Scientist: Which surface of the target, a hemerythrin-like domain-containing protein from Pseudomonadota, does the binder cover? Here are the sequences.

Target: MSAETIVWDAARSALGVPEMDVTHREFVTQVAELIASDAAAFPARFSALVEHTRAHFAAEDANMQATHFPARSEHNSEHRRVLEEMGAFQRALQSGRSGLARTYVRDGIPAWFRQHLATMDSALAAHLKKQGAGVD

Starting minibinder: KRKKKKKRKKRKIEKLILEKLLRGFRKLRKNGTVSPEAKEKIVDKADEILDKAEKEEDEEKEEKKD

The predicted pose of the binder on its target:
Amino acid sequence: MSAETIVWDAARSALGVPEMDVTHREFVTQVAELIASDAAAFPARFSALVEHTRAHFAAEDANMQATHFPARSEHNSEHRRVLEEMGAFQRALQSGRSGLARTYVRDGIPAWFRQHLATMDSALAAHLKKQGAGVD
Amino acid sequence: KRKKKKKRKKRKIEKLILEKLLRGFRKLRKNGTVSPEAKEKIVDKADEILDKAEKEEDEEKEEKKD
Repeated sequence: MSAETIVWDAARSALGVPEMDVTHREFVTQVAELIASDAAAFPARFSALVEHTRAHFAAEDANMQATHFPARSEHNSEHRRVLEEMGAFQRALQSGRSGLARTYVRDGIPAWFRQHLATMDSALAAHLKKQGAGVD
Repeated sequence: KRKKKKKRKKRKIEKLILEKLLRGFRKLRKNGTVSPEAKEKIVDKADEILDKAEKEEDEEKEEKKD
């Protein structure tokens, strides 16, 4: 179930904000590619996912700052938490311990993404749409 | 087929250990800044627990074949 759940489905995943939806589709694609990678490629691809995730979160923070998103601090705190988790697995992979890193990517990241999308990203998307609809 | 069943059980154990590991990270983060080394030790401990659980499960199966 978990591995098959990390598939882009516009009806369930799209938030209606093009820049968020594009970036989220890219994230899903990279996670799927990492799940499918062999043991030799996995550590380097994991590191690439970390860097892409960092850039994605930075872009969202810029939008939150520019539009004065009220829950910016909470949203960034969750982003930092995820990057810290990724960093721990990244270091474990570098030391040759990979028993749970693949499980994290296959099951942990998809579960987090679904909940983050449904809660915090949905709130941000609603905020951005309100800003895009203009100011009274 | 037998490998498929064993693989599904291993994945279930891995998921449970992962959930405990991630909960541990959240607790450490609530208490403030945590060193990268402390987080790495938590991952190493979780891997060790997974290895022990798989070993105990294999021993339990052999015992049940009496």

Colleague: The site spans two helical stretches, from R81 to A92 and from L100 to G108, and the loop between them. It mixes charged residues with nonpolar ones such as F89 and L100. All structures here are computed, and every effect on binding is judged from those models rather than measured. The starting binder has no reliably predicted placement, and it serves as the working design until a mutant improves on it.

Scientist: What does the binder mutant L22Y/E40Q do?

Colleague: It is expected to hurt. Position 22 in the first helix gains a phenol ring, and position 40 in the second loses its negative charge. Neither this mutant nor the start docks convincingly, so contacts cannot explain the difference.

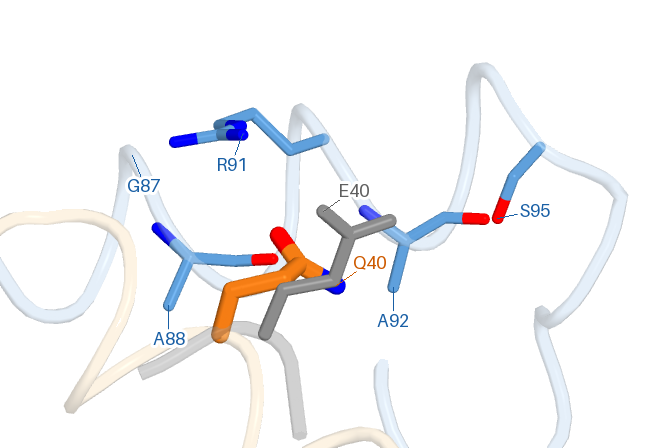
E40Q is shown near target A88, R91 and A92, with the old side chain gray, the new one orange and target residues blue. These views use one predicted model apiece and draw its polar contacts as dashes; a bond that most other predictions lack is treated as absent in the text.

Scientist: And R11M/L22F, both in the first helix?

Colleague: The pair is predicted to weaken binding. Methionine removes a positive charge, and phenylalanine puts a rigid ring in place of a branched chain. The binder's position remains uncertain, and neither substitution can be singled out.

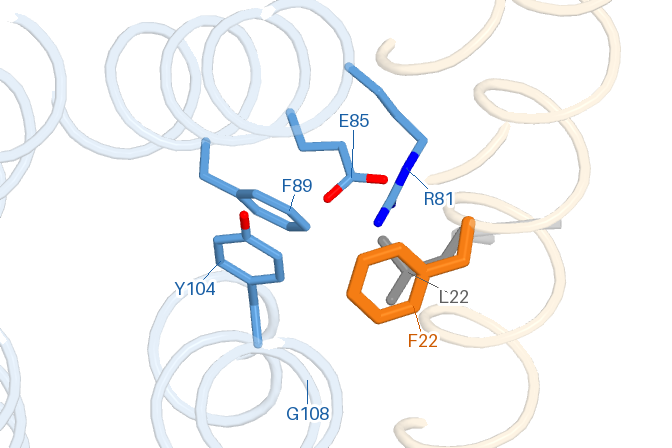
L22F is shown with target E85, F89 and Y104.

Scientist: How about L18Q/R29P?

Colleague: Weaker binding is predicted. Glutamine makes a nonpolar position in the first helix polar, while proline removes a backbone hydrogen-bond donor near that helix's end. Either could be costly, but there is no trustworthy interface to inspect.

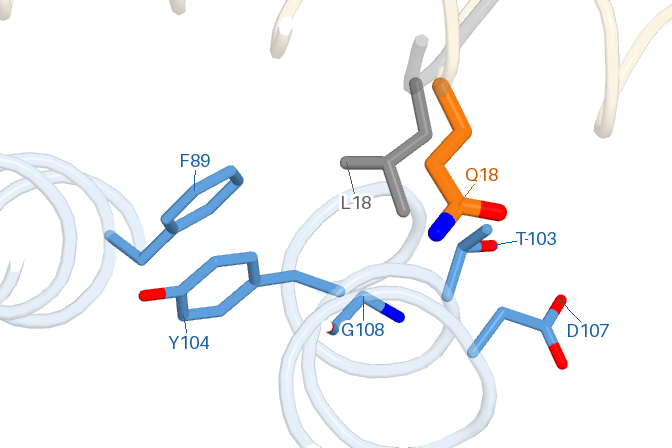
L18Q is shown with target F89, T103 and Y104.

Scientist: What about L22W/D44E?

Colleague: This mutant is expected to hurt, and its placement is unresolved. Tryptophan adds bulk to the first helix, and glutamate lengthens an acid in the second. Every aromatic replacement for L22 has fared worse, though always alongside another substitution, so the case against a ring there is only suggestive.

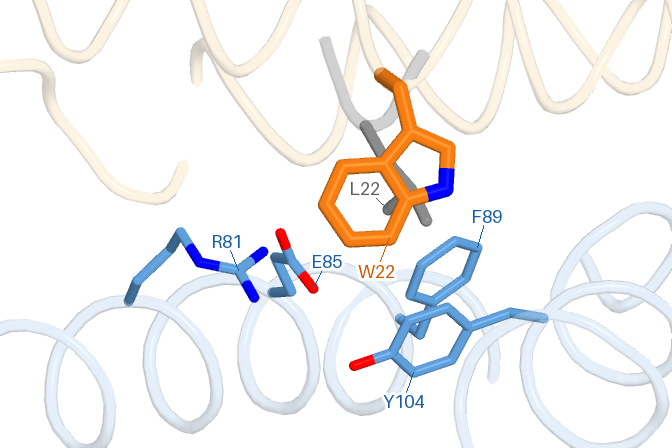
L22W is shown with target R81, E85, F89 and Y104.

Scientist: Does E14F/P36T change anything?

Colleague: Predicted binding stays about the same. An acid in the first helix becomes aromatic, and the proline at the start of the second becomes a small polar residue. The model still cannot place the binder, so the start remains the working design.

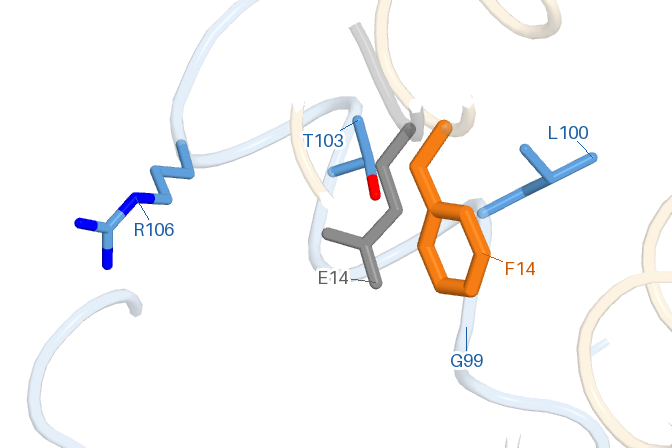
E14F is shown with target L100, T103 and R106.

Scientist: What happens with R11Y/F25N?

Colleague: It is predicted to weaken binding. The first helix gains a ring at 11 and loses one at 25. Giving up the hydrophobic surface of F25 might matter, but without a dependable docked structure that is a guess.

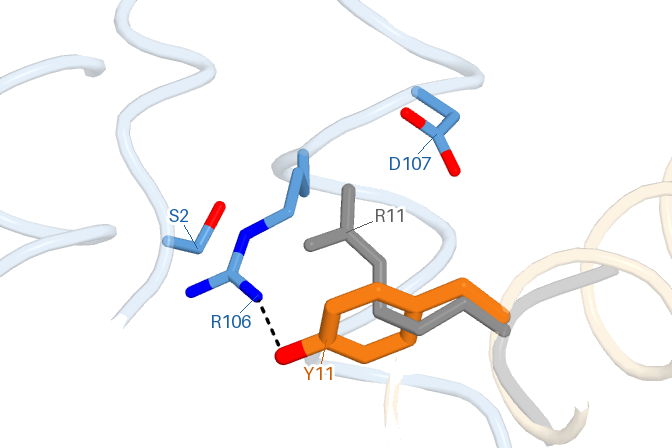
R11Y is shown with target R106 and D107.

Scientist: And R11Q/E40D?

Colleague: This pair is predicted to strengthen binding greatly, and it becomes the working design. The binder now adopts a well-defined position, with Q11 in its first helix resting against target R106 and D40 in its second forming a salt bridge with target R91.

Neutral glutamine may spare the binder repulsion from R106, although the mutants with neutral methionine or tyrosine there fared worse, so removing the charge is no guarantee. Aspartate keeps the negative charge on a shorter arm, which may suit R91. Neither substitution is isolated, so the credit belongs to the pair.

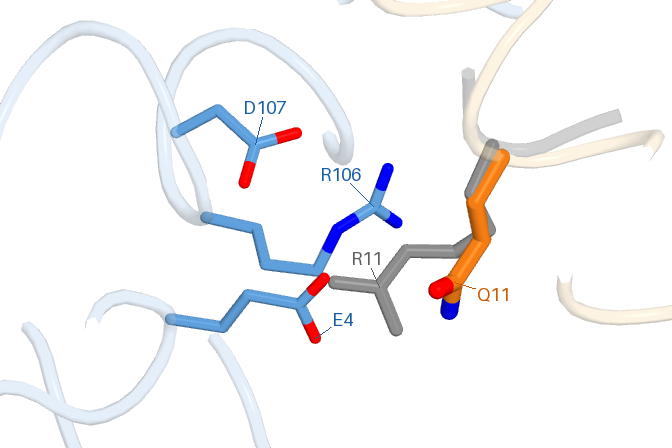
R11Q is shown with target R106 and D107.

Scientist: From that design, what does P36W/L50I do in the second helix?

Colleague: It is expected to hurt. W36 lies against target R91, which proline only grazes, but I50 keeps just L100 where leucine also reaches G99. The binder's K39 loses its salt bridge with target E84, and its D47 loses a hydrogen bond to the backbone of target S98. New contacts, including a hydrogen bond from binder E14 to target T103, apparently do not compensate.

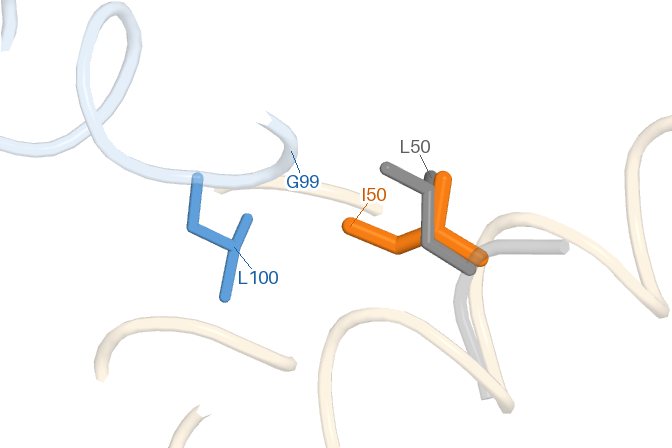
L50I is shown with target G99 and L100.

Scientist: What about E14N on its own?

Colleague: Little change in binding is predicted. In the first helix, E14 touches target T103 and forms a salt bridge with R106. Asparagine keeps only the T103 contact, while binder L22 picks up target E85. The bridge seems dispensable, perhaps because water competes for exposed charges. E14 stays.

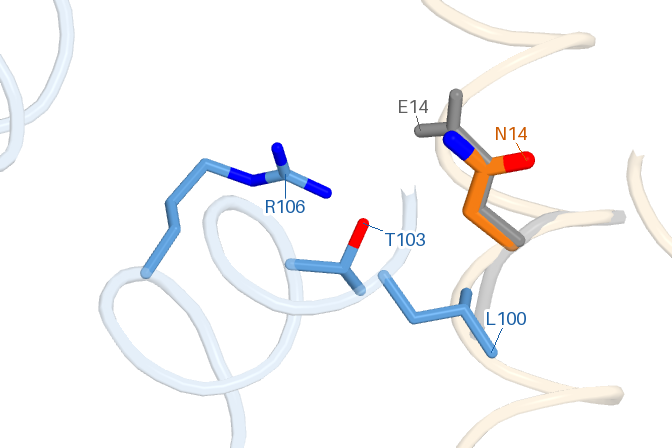
E14N is shown with target L100, T103 and R106.

Scientist: How does L18Y/V43H fare?

Colleague: Binding is predicted to weaken sharply, and the binder can no longer be placed reliably. In the working design, L18 in the first helix nestles against target T103 and Y104, while V43 in the second brushes A88, A92 and S98. Larger, more polar rings may fit poorly in these places, though either substitution could be responsible.

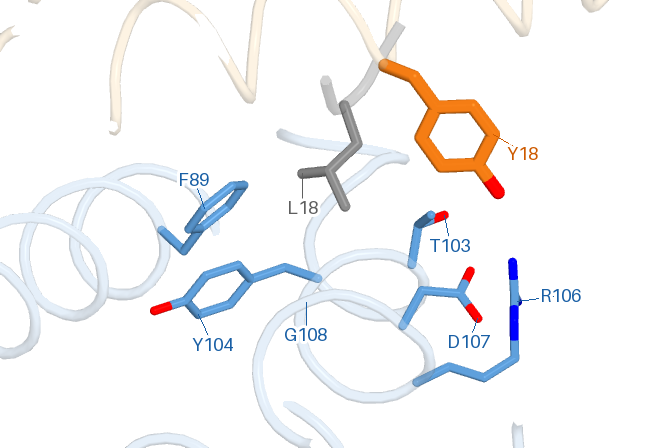
L18Y is shown with target F89, T103 and Y104, with the mutant laid onto the earlier design's pose.

Scientist: And R29Q/L50A?

Colleague: Together they are expected to hurt. Binder R29 hydrogen-bonds to target S77, forms a salt bridge with E84 and leans on R81, while sitting near the like charge of R80. Glutamine retains only the R81 contact. Alanine at 50 gives up leucine's hold on G99 and L100, and binder I17 also loses L100. Binder D47 moves its hydrogen bond from the S98 backbone to that of L100. Losses at either end of the site could account for the result.

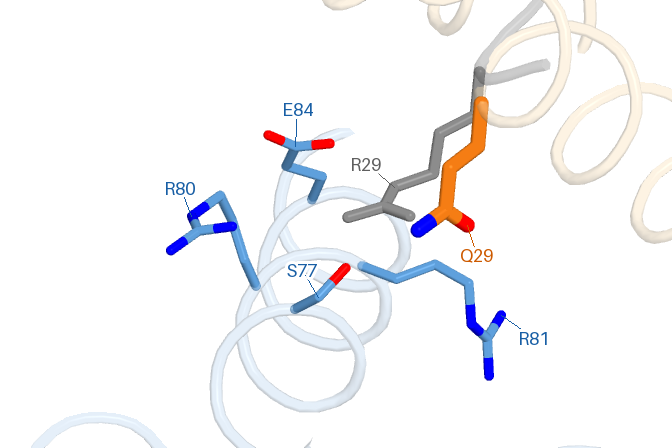
R29Q is shown with target S77, R80, R81 and E84.

Scientist: What does K39M do?

Colleague: It is predicted to strengthen binding, and it joins the working design. In the second helix, lysine touches target E84 and forms a salt bridge with it. Methionine gives up that bridge but lies across E84, E85 and A88. A flexible nonpolar chain plausibly suits the alanine and the glutamates' carbon stems, with no charge to strip of water.

The binder's first helix adjusts too: R29 gains a salt bridge with E85 and comes nearer the charge of R81 than that of R80, while F25 leaves A88.

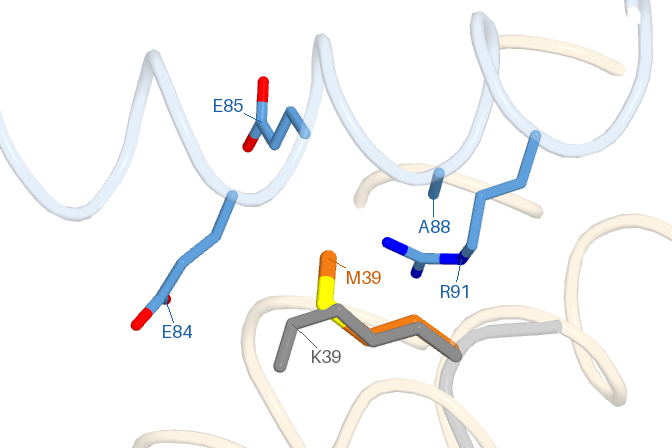
K39M is shown with target E84, E85, A88 and R91.

Scientist: With methionine in place, what about R29Q alone?

Colleague: It is expected to make little difference, so R29 stays. Glutamine loses the E85 salt bridge but escapes the like charge of R81, still touches that residue, and hydrogen-bonds to its backbone and to E84. These changes may roughly cancel. That points toward L50A as the cost in the earlier pair, although the background now differs.

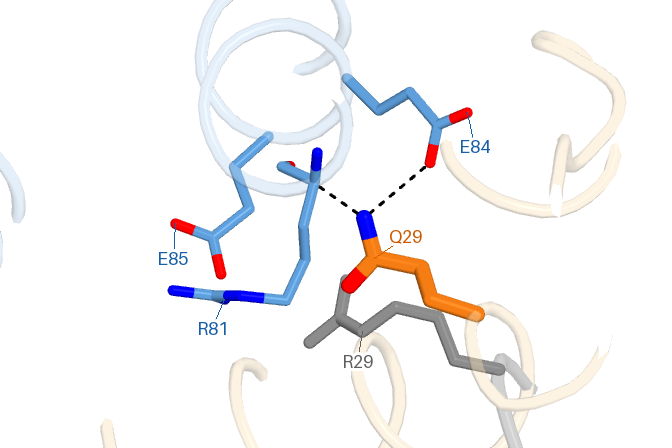
R29Q is shown with target R81, E84 and E85.

Scientist: And R29Q/V43L?

Colleague: Predicted binding is essentially level with the working design. Q29 makes the same contacts as it does alone. In the second helix, L43 sits against target A88 and F89, where valine only skims A88 and A92. However, binder M39 again loses A88, and Q11 loses R106. Leucine seems to fit without a net benefit, so neither substitution is kept.

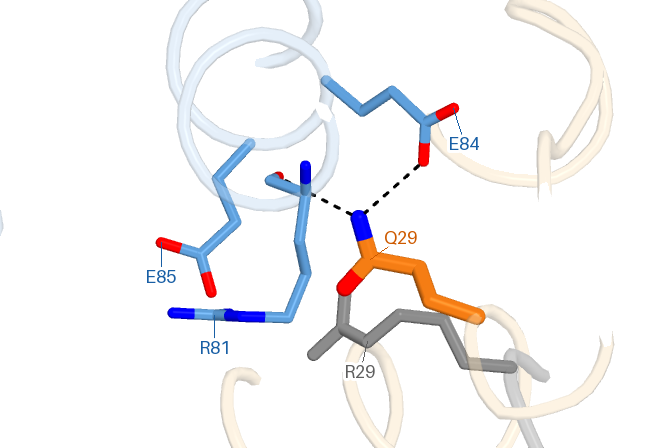
R29Q, from the mutant R29Q/V43L, is shown with target R81, E84 and E85.

Scientist: What about E14D?

Colleague: It is expected neither to help nor to hurt. The shorter acid loses the salt bridge with target R106 and makes only glancing contact with L100 and T103. As with asparagine, the bridge appears to contribute little overall.

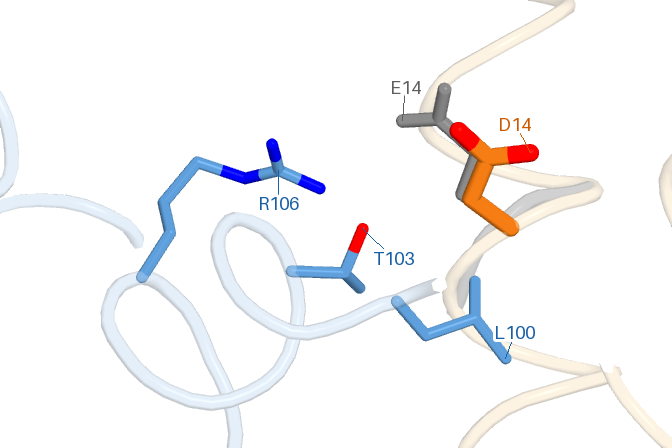
E14D is shown with target L100, T103 and R106.

Scientist: How does P36N compare?

Colleague: No real shift in binding is predicted. At the start of the second helix, asparagine touches and hydrogen-bonds to target R91, which proline hardly reaches, and binder R29 gains a salt bridge with E84. The added contacts do not explain the flat outcome, and P36 stays.

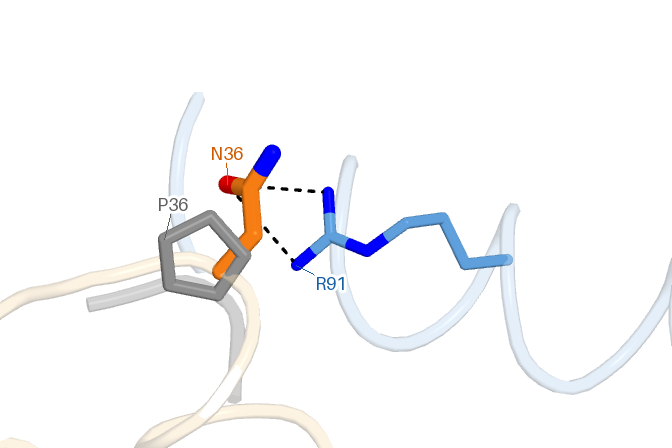
P36N is shown with target R91.

Scientist: And E14D/E48N?

Colleague: Binding is predicted to remain much as it is. D14 touches target T103 without bridging to R106. In the second helix, E48 has no consistent partner, whereas N48 hydrogen-bonds to R97 in the target's loop. That bond brings no evident gain, so neither substitution is carried forward.

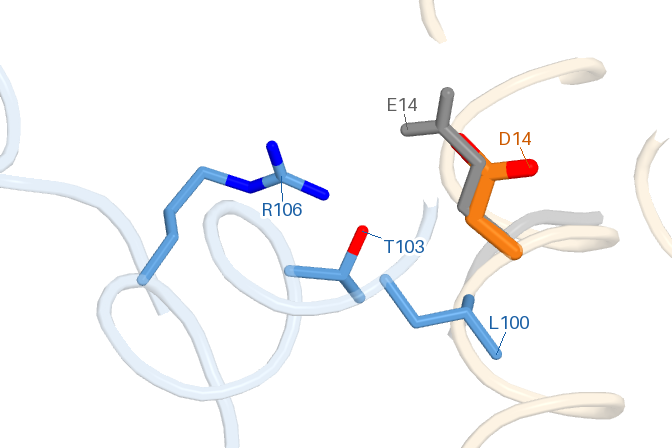
E14D, from the mutant E14D/E48N, is shown with target L100, T103 and R106.

Scientist: Which design comes out best overall?

Colleague: The one carrying R11Q/K39M/E40D. It is predicted to bind far more strongly than the start, with a confidently modelled interface.

Its sequence is: KRKKKKKRKKQKIEKLILEKLLRGFRKLRKNGTVSPEAMDKIVDKADEILDKAEKEEDEEKEEKKD

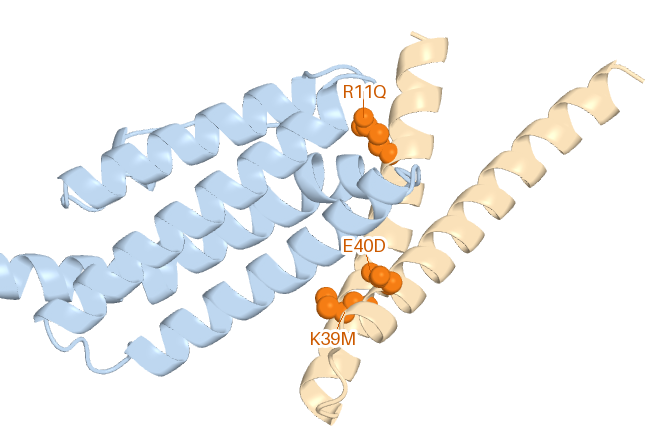
The final complex is shown with the target pale blue, the binder pale orange and the side chains that differ from the start as orange spheres.

Scientist: So what does this target want from a binder?

Colleague: The predictions favor a nonpolar center with polar and charged residues around it. From the binder's first helix, I17 meets target L100, L18 meets T103 and Y104, L21 meets F89, and F25 meets E85. From the second, L50 covers G99 and L100, and M39 spans E84, E85 and A88. Methionine over lysine at 39 is the only gain traced to a single substitution.

Around that center, the models favor glutamine at 11 beside target R106 together with aspartate at 40 facing R91, while binder D44 pairs with R97. They tolerate glutamate, aspartate or asparagine at 14, arginine or glutamine at 29, asparagine at 36 or 48, and leucine at 43.

They lean against replacing L18 or L50 and against putting histidine at 43, although that evidence comes from paired substitutions. Aromatics at 22 and proline at 29 are less certain warnings, since those mutants lack a reliable placement. Extra hydrogen bonds at the rim, on their own, bring no predicted advantage here.